Fitting a minibinder to a SEC-C domain-containing protein

How can one small protein cover a surface that mixes oily side chains with polar ones? Nonpolar groups gain from being buried, while polar groups need new partners for the water they give up. This site on the SEC-C domain-containing protein from an Anaerolineae bacterium has both. Its helices and strands present aromatic rings such as Tyr45, Phe78 and Tyr105, and its loops carry His63, Gln65 and the positively charged Arg114.

Target sequence: MMKISPNAPCPCGRGLKYKKCCGALHRGQPAVTPEDLMRSRYSAYALKNVAYIMKTTHPLSPHYQANPAAWEAQLKIFCDTTRFEKLNVLSTQKGSTPDEGYVTYRATMFQGTRDISSTERSLFRRLQGRWLYVEGK

Starting minibinder, 94 residues: ESLETKLKKALKKLMNITKEEIEEMEKEISKLQKEFDKEKKKMAKDDYDYLYFLLNTLKNMFDFFKENGGKHSKNSHYPNPFLYQFLKKVLKNQ

In silico complex, binder last:
């Protein structure tokens, strides 16, 4: 994980200091909402906190990899080659149950001068009281 | 033709390869790896990062195809959602 000043602006762009925003979730506080989890995962990508990305992926996610060493190595390559510039949360929507929710967001990202930005409507589900990322479209 | 274009074409080809084409794809990936290794000493850092990312994505997806018995998965077991969204763009000629 990259070192970040606790008083630095949170990478998620909410306008709070890291220590009072995604940093709390990275230290072990559970996300209260799907949006909070999504922002904390974006910040984890930006800070190369690969363990947090893996830990917050739902076991039934198509992105959940059976080989954790290979999964970690691939995530490190992605984080090391990608500049995370901005996160815009576009909308949130409740799912069909209280344990399901959606967040639509755009992540502005580059690899060198090449724009690899994406927009995704992401599904989150609560498992044993914790919000986890499932998949997106 | 640039290495970038070759890598993107190989990614696009990989989406539709068959089990019978595994050996040919292995040879193609090996050739792309050798070209990357030859050129990397003279690449700008920005080009290195992008081409390294493309090459490793290709290799990882090919390894997954082989581990899956030479069969494609529509729900793709990509290690992160940003990679999935990126590949959708490459395949749709973004």
């Amino acid at each position: 994980m990259m070192k970040i000043s606790p008083n630095a602006p949170c990478p998620c762009g909410r306008g709070l200091k890291y220590k009072k925003c995604c940093g709390a979730l990275h230290r072990g506080q559970p996300a209260v909402t799907p949006e909070d989890l999504m922002r904390s995962r974006y910040s984890a990508y930006a800070l190369k906190n690969v363990a947090y990305i893996m830990k917050t992926t739902h076991p039934l996610s198509p992105h959940y990899q059976a080989n954790p060493a290979a999964w970690e190595a691939q995530l490190k390559i992605f984080c090391d080659t990608t500049r995370f510039e901005k996160l815009n949360v576009l909308s949130t929507q409740k799912g069909s149950t209280p344990d399901e929710g959606y967040v639509t967001y755009r992540a502005t990202m580059f690899q060198g001068t090449r724009d690899i930005s994406s927009t995704e409507r992401s599904l989150f589900r609560r498992l044993q009281g914790r919000w986890l990322y499932v998949e997106g479209k | 033709e640039s290495l970038e274009t070759k890598l993107k074409k190989a990614l696009k080809k990989l989406m539709n390869i068959t089990k019978e084409e595994i050996e040919e794809m292995e040879k193609e990936i090996s050739k792309l790896q050798k070209e990357f290794d030859k050129e990397k000493k003279k690449m700008a850092k920005d080009d290195y990062d992008y081409l390294y990312f493309l090459l490793n994505t290709l290799k990882n997806m090919f390894d997954f195809f082989k581990e899956n018995g030479g069969k494609h998965s529509k729900n793709s077991h990509y290690p992160n959602p940003f990679l999935y969204q990126f590949l959708k763009k490459v395949l749709k000629n973004q």

All structures and binding outcomes here are computed predictions, not measurements. Every change is made in the binder, and each round starts from the best design so far and is judged against it. Only improvements are carried forward.

Round 1. Problem: Which is predicted to bind more strongly, the Phe82Met variant or the starting design? Solution: The starting design, by a wide margin. Phe82, in binder helix 4, nestles among target Tyr45, Phe78, Phe84, Tyr105, Ala107 and Met109. Methionine keeps most of these neighbours but loses target Phe84 and Ala107. A slim, flexible chain probably fills this aromatic pocket less well than a broad ring.

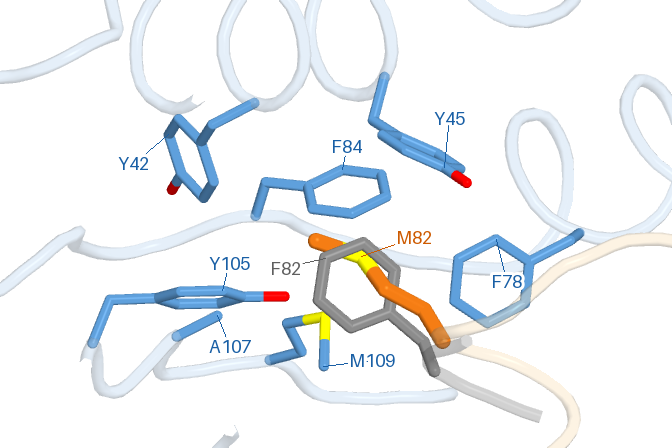
Phe82Met among target residues including Tyr45, Phe78 and Tyr105, with the old side chain gray, the new one orange and the target's residues blue. These views use one predicted model apiece and draw its polar contacts as dashes; the description keeps to bonds found in a majority of the models.

Round 2. Problem: Does Asp49Pro damage the interface? Solution: No, it is predicted to benefit binding, and it is kept. In binder helix 3, aspartate only grazes target Thr81, whereas proline rests against both Thr81 and Gln111. A compact, uncharged ring seems to sit better here, even though binder Asp46 loses contact with target Gly112.

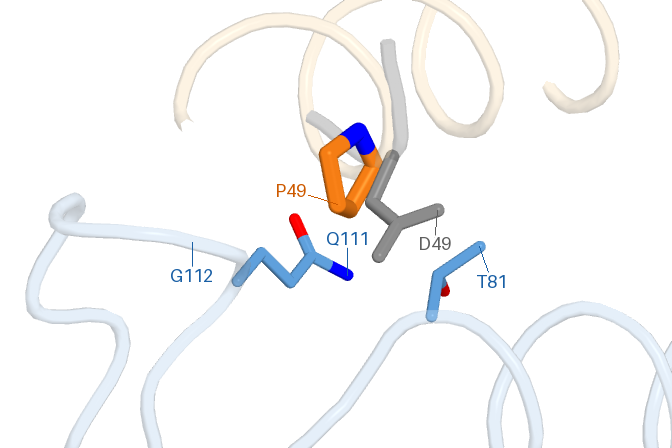
Asp49Pro beside target Thr81, Gln111 and Gly112.

Round 3. Problem: What happens to affinity with Pro49Tyr, Asn60Leu, Asn75Leu and Asn80Trp? Solution: Predicted affinity falls. Tyr49 makes only glancing contacts where proline sat closely, Leu75 lets go of target Pro62, and Leu60 stays against target Gln74. In the binder loop before helix 4, Trp80 trades target Tyr45 and Leu75 for Gln74. The larger rings may fit poorly, but no single change can be blamed.

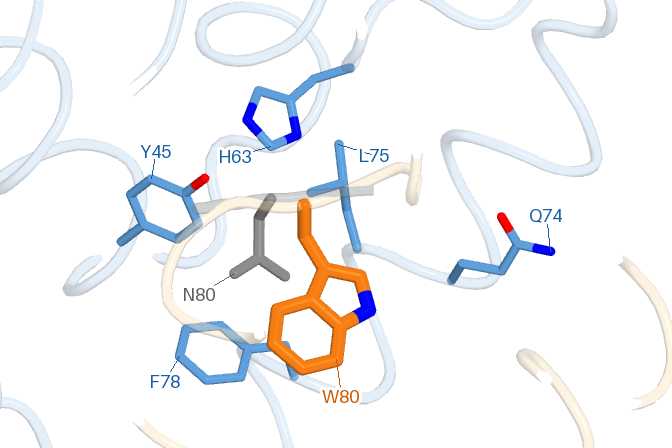
Asn80Trp with target Tyr45, Gln74, Leu75 and Phe78.

Round 4. Problem: Is Asn60Phe with Leu83Gln an upgrade? Solution: Yes, a predicted upgrade, and both are kept. Phe60, in helix 3, lies against target Gln74 as asparagine did, while neither residue at binder position 83 holds a lasting contact. Elsewhere, hydrogen bonds form from binder Asn56 to target Gln74 and from the backbone of binder His77 to target Gln65, and binder Tyr50 reaches target Ile116. The benefit may therefore be partly indirect.

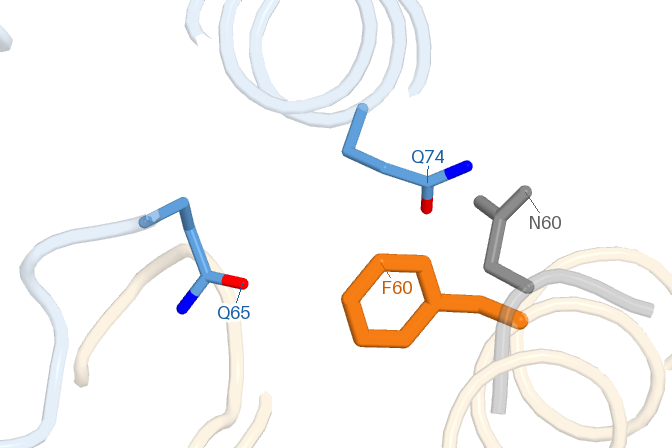
Asn60Phe near target Gln65 and Gln74.

Round 5. Problem: Is Glu4Asp predicted to strengthen or weaken binding? Solution: Neither; predicted binding stays about the same, so Glu4 remains. Either acid reaches from helix 1 to form a salt bridge with target Arg114, suggesting that charge matters more than length. Binder Lys8 also comes near that arginine, with no evident net penalty from the like charges.

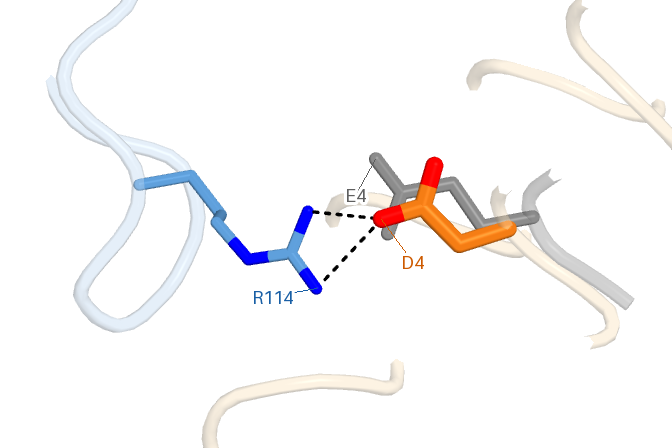
Glu4Asp with target Arg114.

Round 6. Problem: Would Asn56Gln disrupt binding? Solution: No, modelled binding looks undisturbed, and Asn56 stays. The longer amide in helix 3 still touches target Ile77 but gives up the hydrogen bond to target Gln74. That bond appears dispensable in this setting.

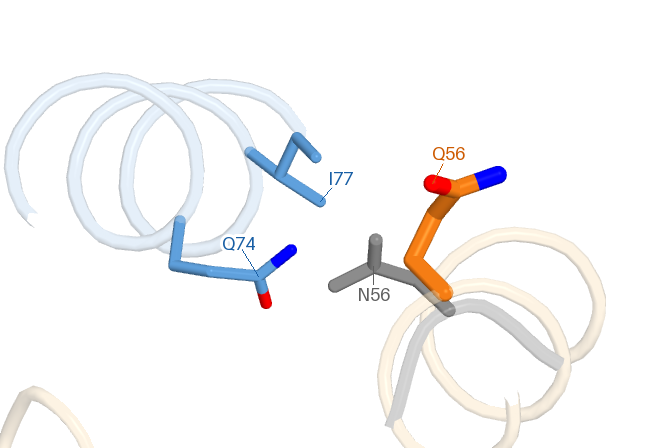
Asn56Gln beside target Gln74 and Ile77.

Round 7. Problem: Which binds more strongly, the best design so far or its variant with Phe53Met and Phe82Leu? Solution: Neither; they are predicted to be about equivalent, and the pair is set aside. Leu82 stays in the aromatic pocket but loses target Ala107. Met53, in helix 3, retains target Phe78 and Gln111 and adds Ile77 and Thr81. A gain at one position could be masking a loss at the other.

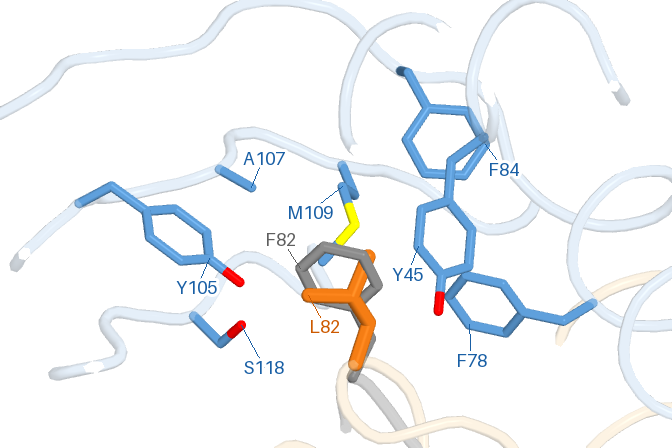
Phe82Leu among target Tyr45, Phe78, Tyr105, Ala107 and Met109.

Round 8. Problem: Do Glu4Pro, Tyr50Arg, Pro81Tyr and Phe86Tyr damage the interface? Solution: Yes, binding is expected to suffer. Target Arg114 loses its salt bridges to binder Glu4 and Asp47 and now faces the positive Arg50, a plausible source of repulsion. In helix 4, Tyr81 leaves target His63 and Tyr133 for Glu120, Gly136 and Lys137, while Tyr86 adds a hydrogen bond to target Gln111. These new contacts apparently cannot cover the losses.

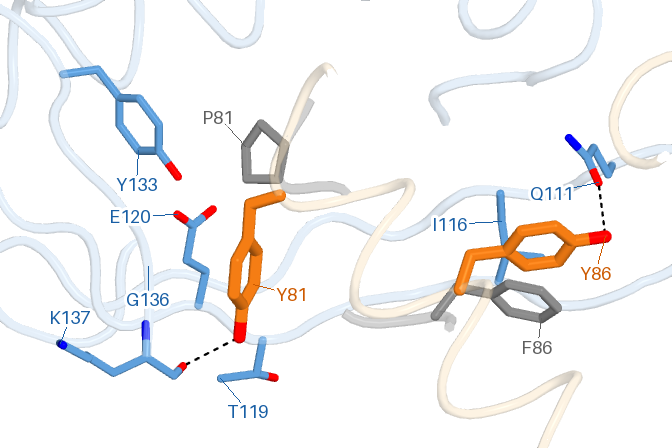
Pro81Tyr and Phe86Tyr with target Gln111, Ile116, Glu120, Tyr133 and Lys137.

Round 9. Problem: What happens to affinity when Lys88Arg is introduced? Solution: Computed affinity holds steady, and Lys88 remains. This helix 4 lysine merely brushes target Lys137, and arginine finds no consistent partner. Exchanging positive side chains at the fringe presumably alters little.

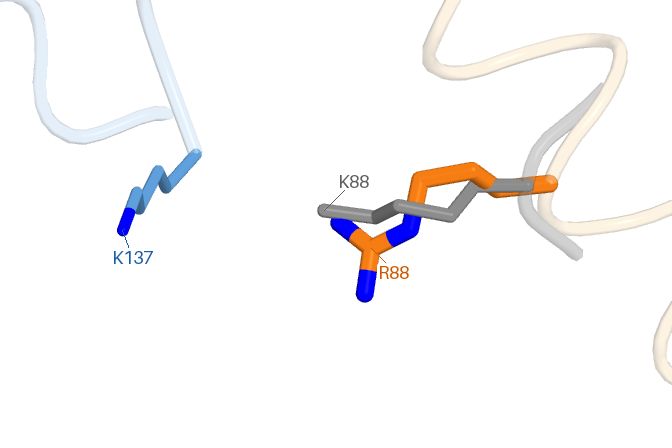
Lys88Arg near target Lys137.

Round 10. Problem: Is Asn56Tyr an upgrade? Solution: No, a predicted downgrade. Tyrosine lies against target Gln74 and Ile77 without asparagine's hydrogen bond, although binder Gln83 gains one to Gln74. Since glutamine at position 56 loses the same bond harmlessly, the bulk of the ring is the likelier problem.

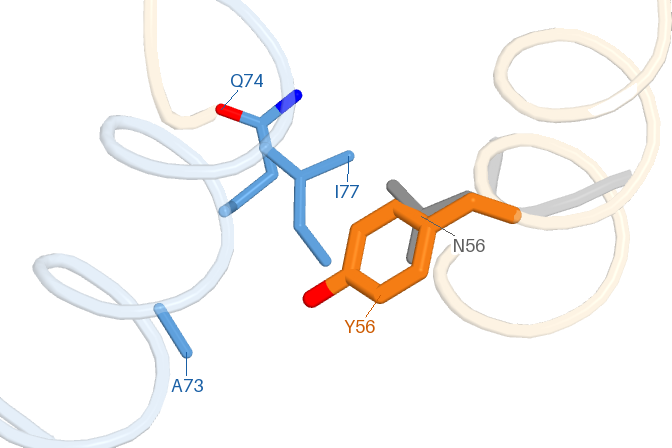
Asn56Tyr beside target Ala73, Gln74 and Ile77.

Round 11. Problem: Is Tyr78Ala predicted to strengthen or weaken binding? Solution: It is predicted to strengthen binding, and it is carried forward. This loop residue hydrogen-bonds to target His63 through its backbone, so the bond survives removal of the ring. Its neighbour His77 gains a hydrogen bond to the backbone of target Pro62. A smaller side chain may let the binder loop settle more comfortably.

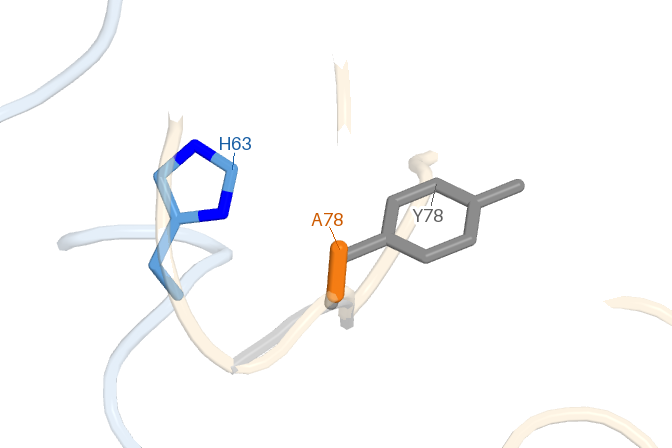
Tyr78Ala with target His63.

Round 12. Problem: Would Asp46Ser, Asn56Leu, Ala78Leu and Pro79His disrupt binding? Solution: Yes, predicted binding is severely disrupted. Leu56 cannot hydrogen-bond to target Gln74, yet Leu78 and His79 preserve the backbone bonds to target His63 and Trp71. Ser46 even adds a backbone bond with target Thr113, and His79 reaches target Gln65. The contacts do not explain so large a drop.

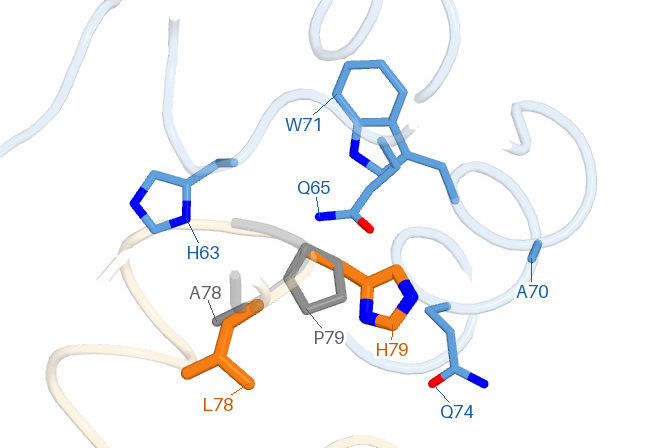
Pro79His and Ala78Leu with target His63, Gln65, Trp71 and Gln74.

Round 13. Problem: How does Asn56Ser rank against the best design so far? Solution: Their predicted binding looks equivalent, so the change is not taken up. Serine's hydroxyl takes over the hydrogen bond to target Gln74, and contact with target Ile77 persists. A small polar group seems sufficient for both jobs.

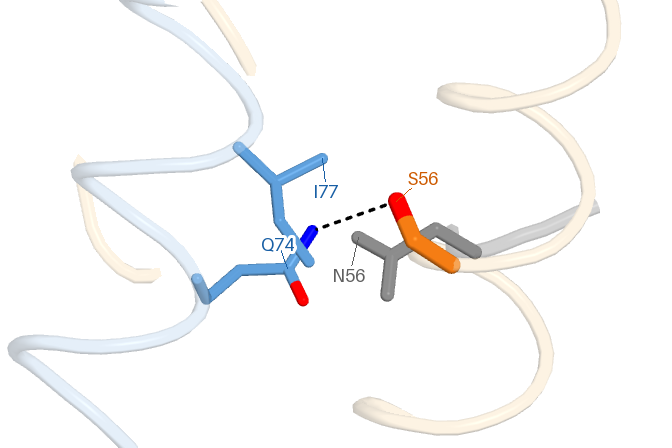
Asn56Ser beside target Gln74 and Ile77.

Round 14. Problem: Does Phe82Leu alone damage the interface? Solution: Yes, modelled binding suffers greatly. Leucine holds on to target Tyr45, Phe78 and Met109 but loses Tyr105 and Ala107. As with methionine, being hydrophobic seems insufficient without the ring's size and shape. The neutral result in round 7 may reflect compensation by Met53, though that design also had Tyr78.

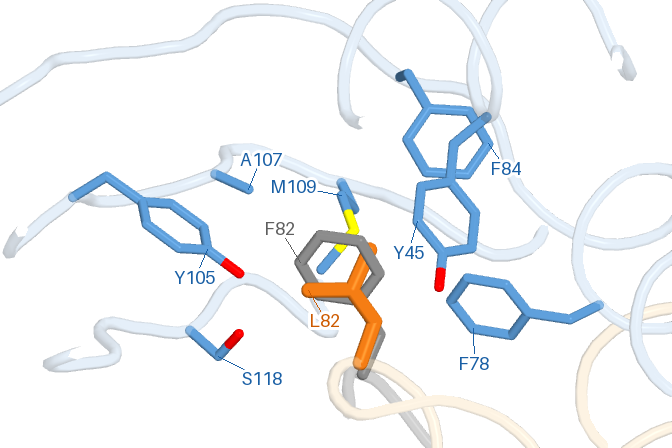
Phe82Leu with target Tyr45, Phe78, Tyr105, Ala107 and Met109.

Round 15. Problem: What happens to affinity with Pro49Tyr, Asn56Ser, Ala78Tyr and Pro79Tyr? Solution: Predicted affinity falls steeply. Tyr79 loses the backbone bond to target Trp71 and only skims the surface, while Tyr78 bonds to target Gln65 instead of His63. Ser56 lacks the bond to target Gln74, and Tyr49 keeps proline's partners. Adjacent bulky rings may displace the binder loop, although this round does not isolate them.

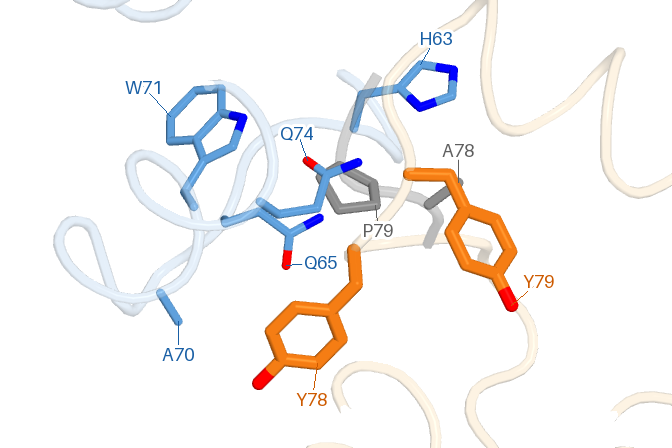
Pro79Tyr and Ala78Tyr with target His63, Gln65, Trp71 and Gln74.

Round 16. Problem: Is Tyr52Lys an upgrade? Solution: No, it is computed to be a downgrade. From helix 3, tyrosine spans target Ile77 and Thr81, whereas lysine touches only Thr81. A flexible, charged chain is probably a poor substitute for a ring that covers the nonpolar isoleucine.

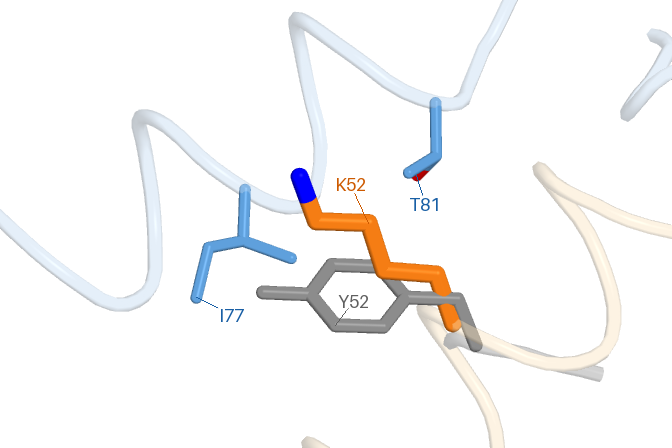
Tyr52Lys beside target Ile77 and Thr81.

Round 17. Problem: Is Asn56Trp predicted to strengthen or weaken binding? Solution: It is predicted to weaken binding sharply. Tryptophan contacts target Gln74 and Ile77 but drops the hydrogen bond. Farther away, binder His77 loses its bond to target Pro62, and binder Pro81 parts from target His63. With serine and glutamine tolerated, tyrosine harmful and tryptophan very harmful, position 56 appears to have limited room.

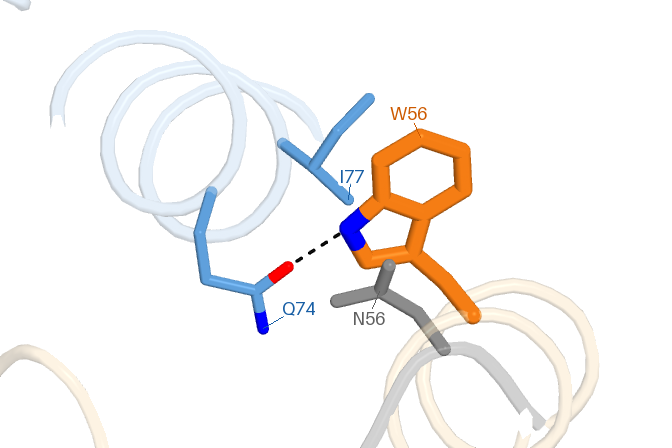
Asn56Trp beside target Gln74 and Ile77.

Round 18. Problem: Would Asp46Glu, Pro49Glu, Tyr84Asn and Phe86Ile disrupt binding? Solution: Yes, predicted binding is weaker. Glu46 adds contact with target Gly112, and Glu49 exchanges target Gln111 for a hydrogen bond to the Gly112 backbone. Asn84 and Ile86 still meet target His63 and Ile116, respectively. However, binder His77 loses its bonds to target Pro62 and Gln65, and binder Asn56 its bond to target Gln74, so the cost may arise away from the changed residues.

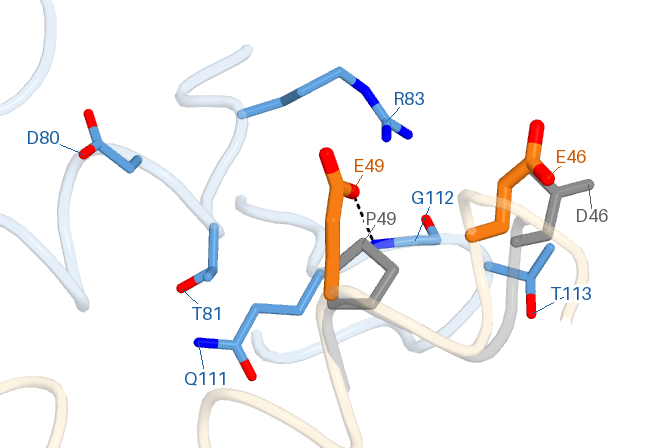
Pro49Glu and Asp46Glu with target Thr81, Gln111, Gly112 and Thr113.

Round 19. Problem: Which binds more strongly, the best design so far or its variant with Asn56Ser, Asn75Arg, Pro79Ala and Tyr84Met? Solution: The variant is predicted to be stronger, and all four changes are kept. Ser56 preserves the bond to target Gln74, Ala79 the backbone bond to target Trp71, and Met84 the contact with target His63. Arg75, like asparagine, hardly reaches target Pro62. Binder Phe60 and the backbone of Ala78 both newly engage target Gln65, which may explain the gain, though the credit belongs to the set.

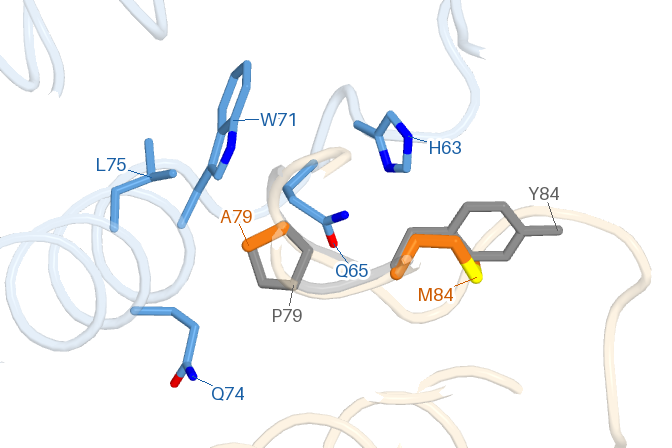
Pro79Ala and Tyr84Met with target His63, Gln65, Trp71 and Gln74.

The round 19 design is the best overall. It carries Asp49Pro, Asn56Ser, Asn60Phe, Asn75Arg, Tyr78Ala, Pro79Ala, Leu83Gln and Tyr84Met. Its interface is modelled with confidence, and it is predicted to bind far better than the start.

Final sequence: ESLETKLKKALKKLMNITKEEIEEMEKEISKLQKEFDKEKKKMAKDDYPYLYFLLSTLKFMFDFFKENGGKHSKRSHAANPFQMQFLKKVLKNQ

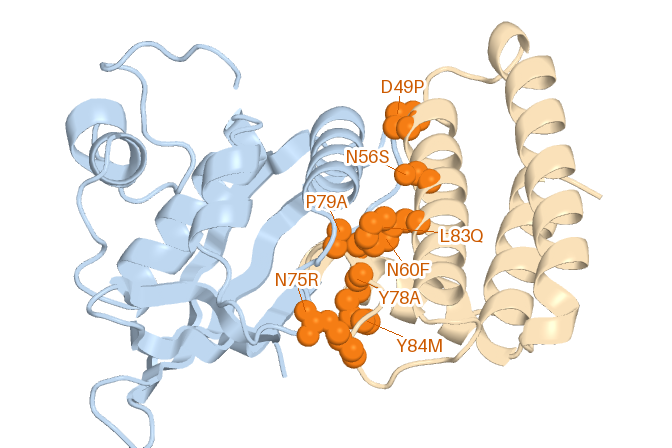
The whole final complex, with the target pale blue, the binder pale orange and side chains that differ from the start as orange spheres.

What does this target want from a binder? The predictions favor phenylalanine at binder position 82, in the pocket formed by target Tyr45, Phe78, Tyr105, Ala107 and Met109. Along helix 3, they favor a compact Pro49 and an aromatic Tyr52, which join Phe53 in covering target Ile77, Phe78, Thr81 and Gln111. Binder position 56 suits a modest polar side chain facing target Gln74, and nearby Phe60 is favored in combination with Gln83.

In the binder loop, positions 78 and 79 hold target His63, Gln65 and Trp71 through backbone hydrogen bonds, and the best predictions come with small side chains there. Acids at binder positions 4 and 47 complement target Arg114.

The predictions disfavor replacing Phe82 alone with leucine or methionine, putting lysine at 52, or placing a large ring at 56. Less certainly, because the changes come in groups, they also argue against bulky residues at binder positions 79 and 80 and against trading an acid near target Arg114 for added positive charge.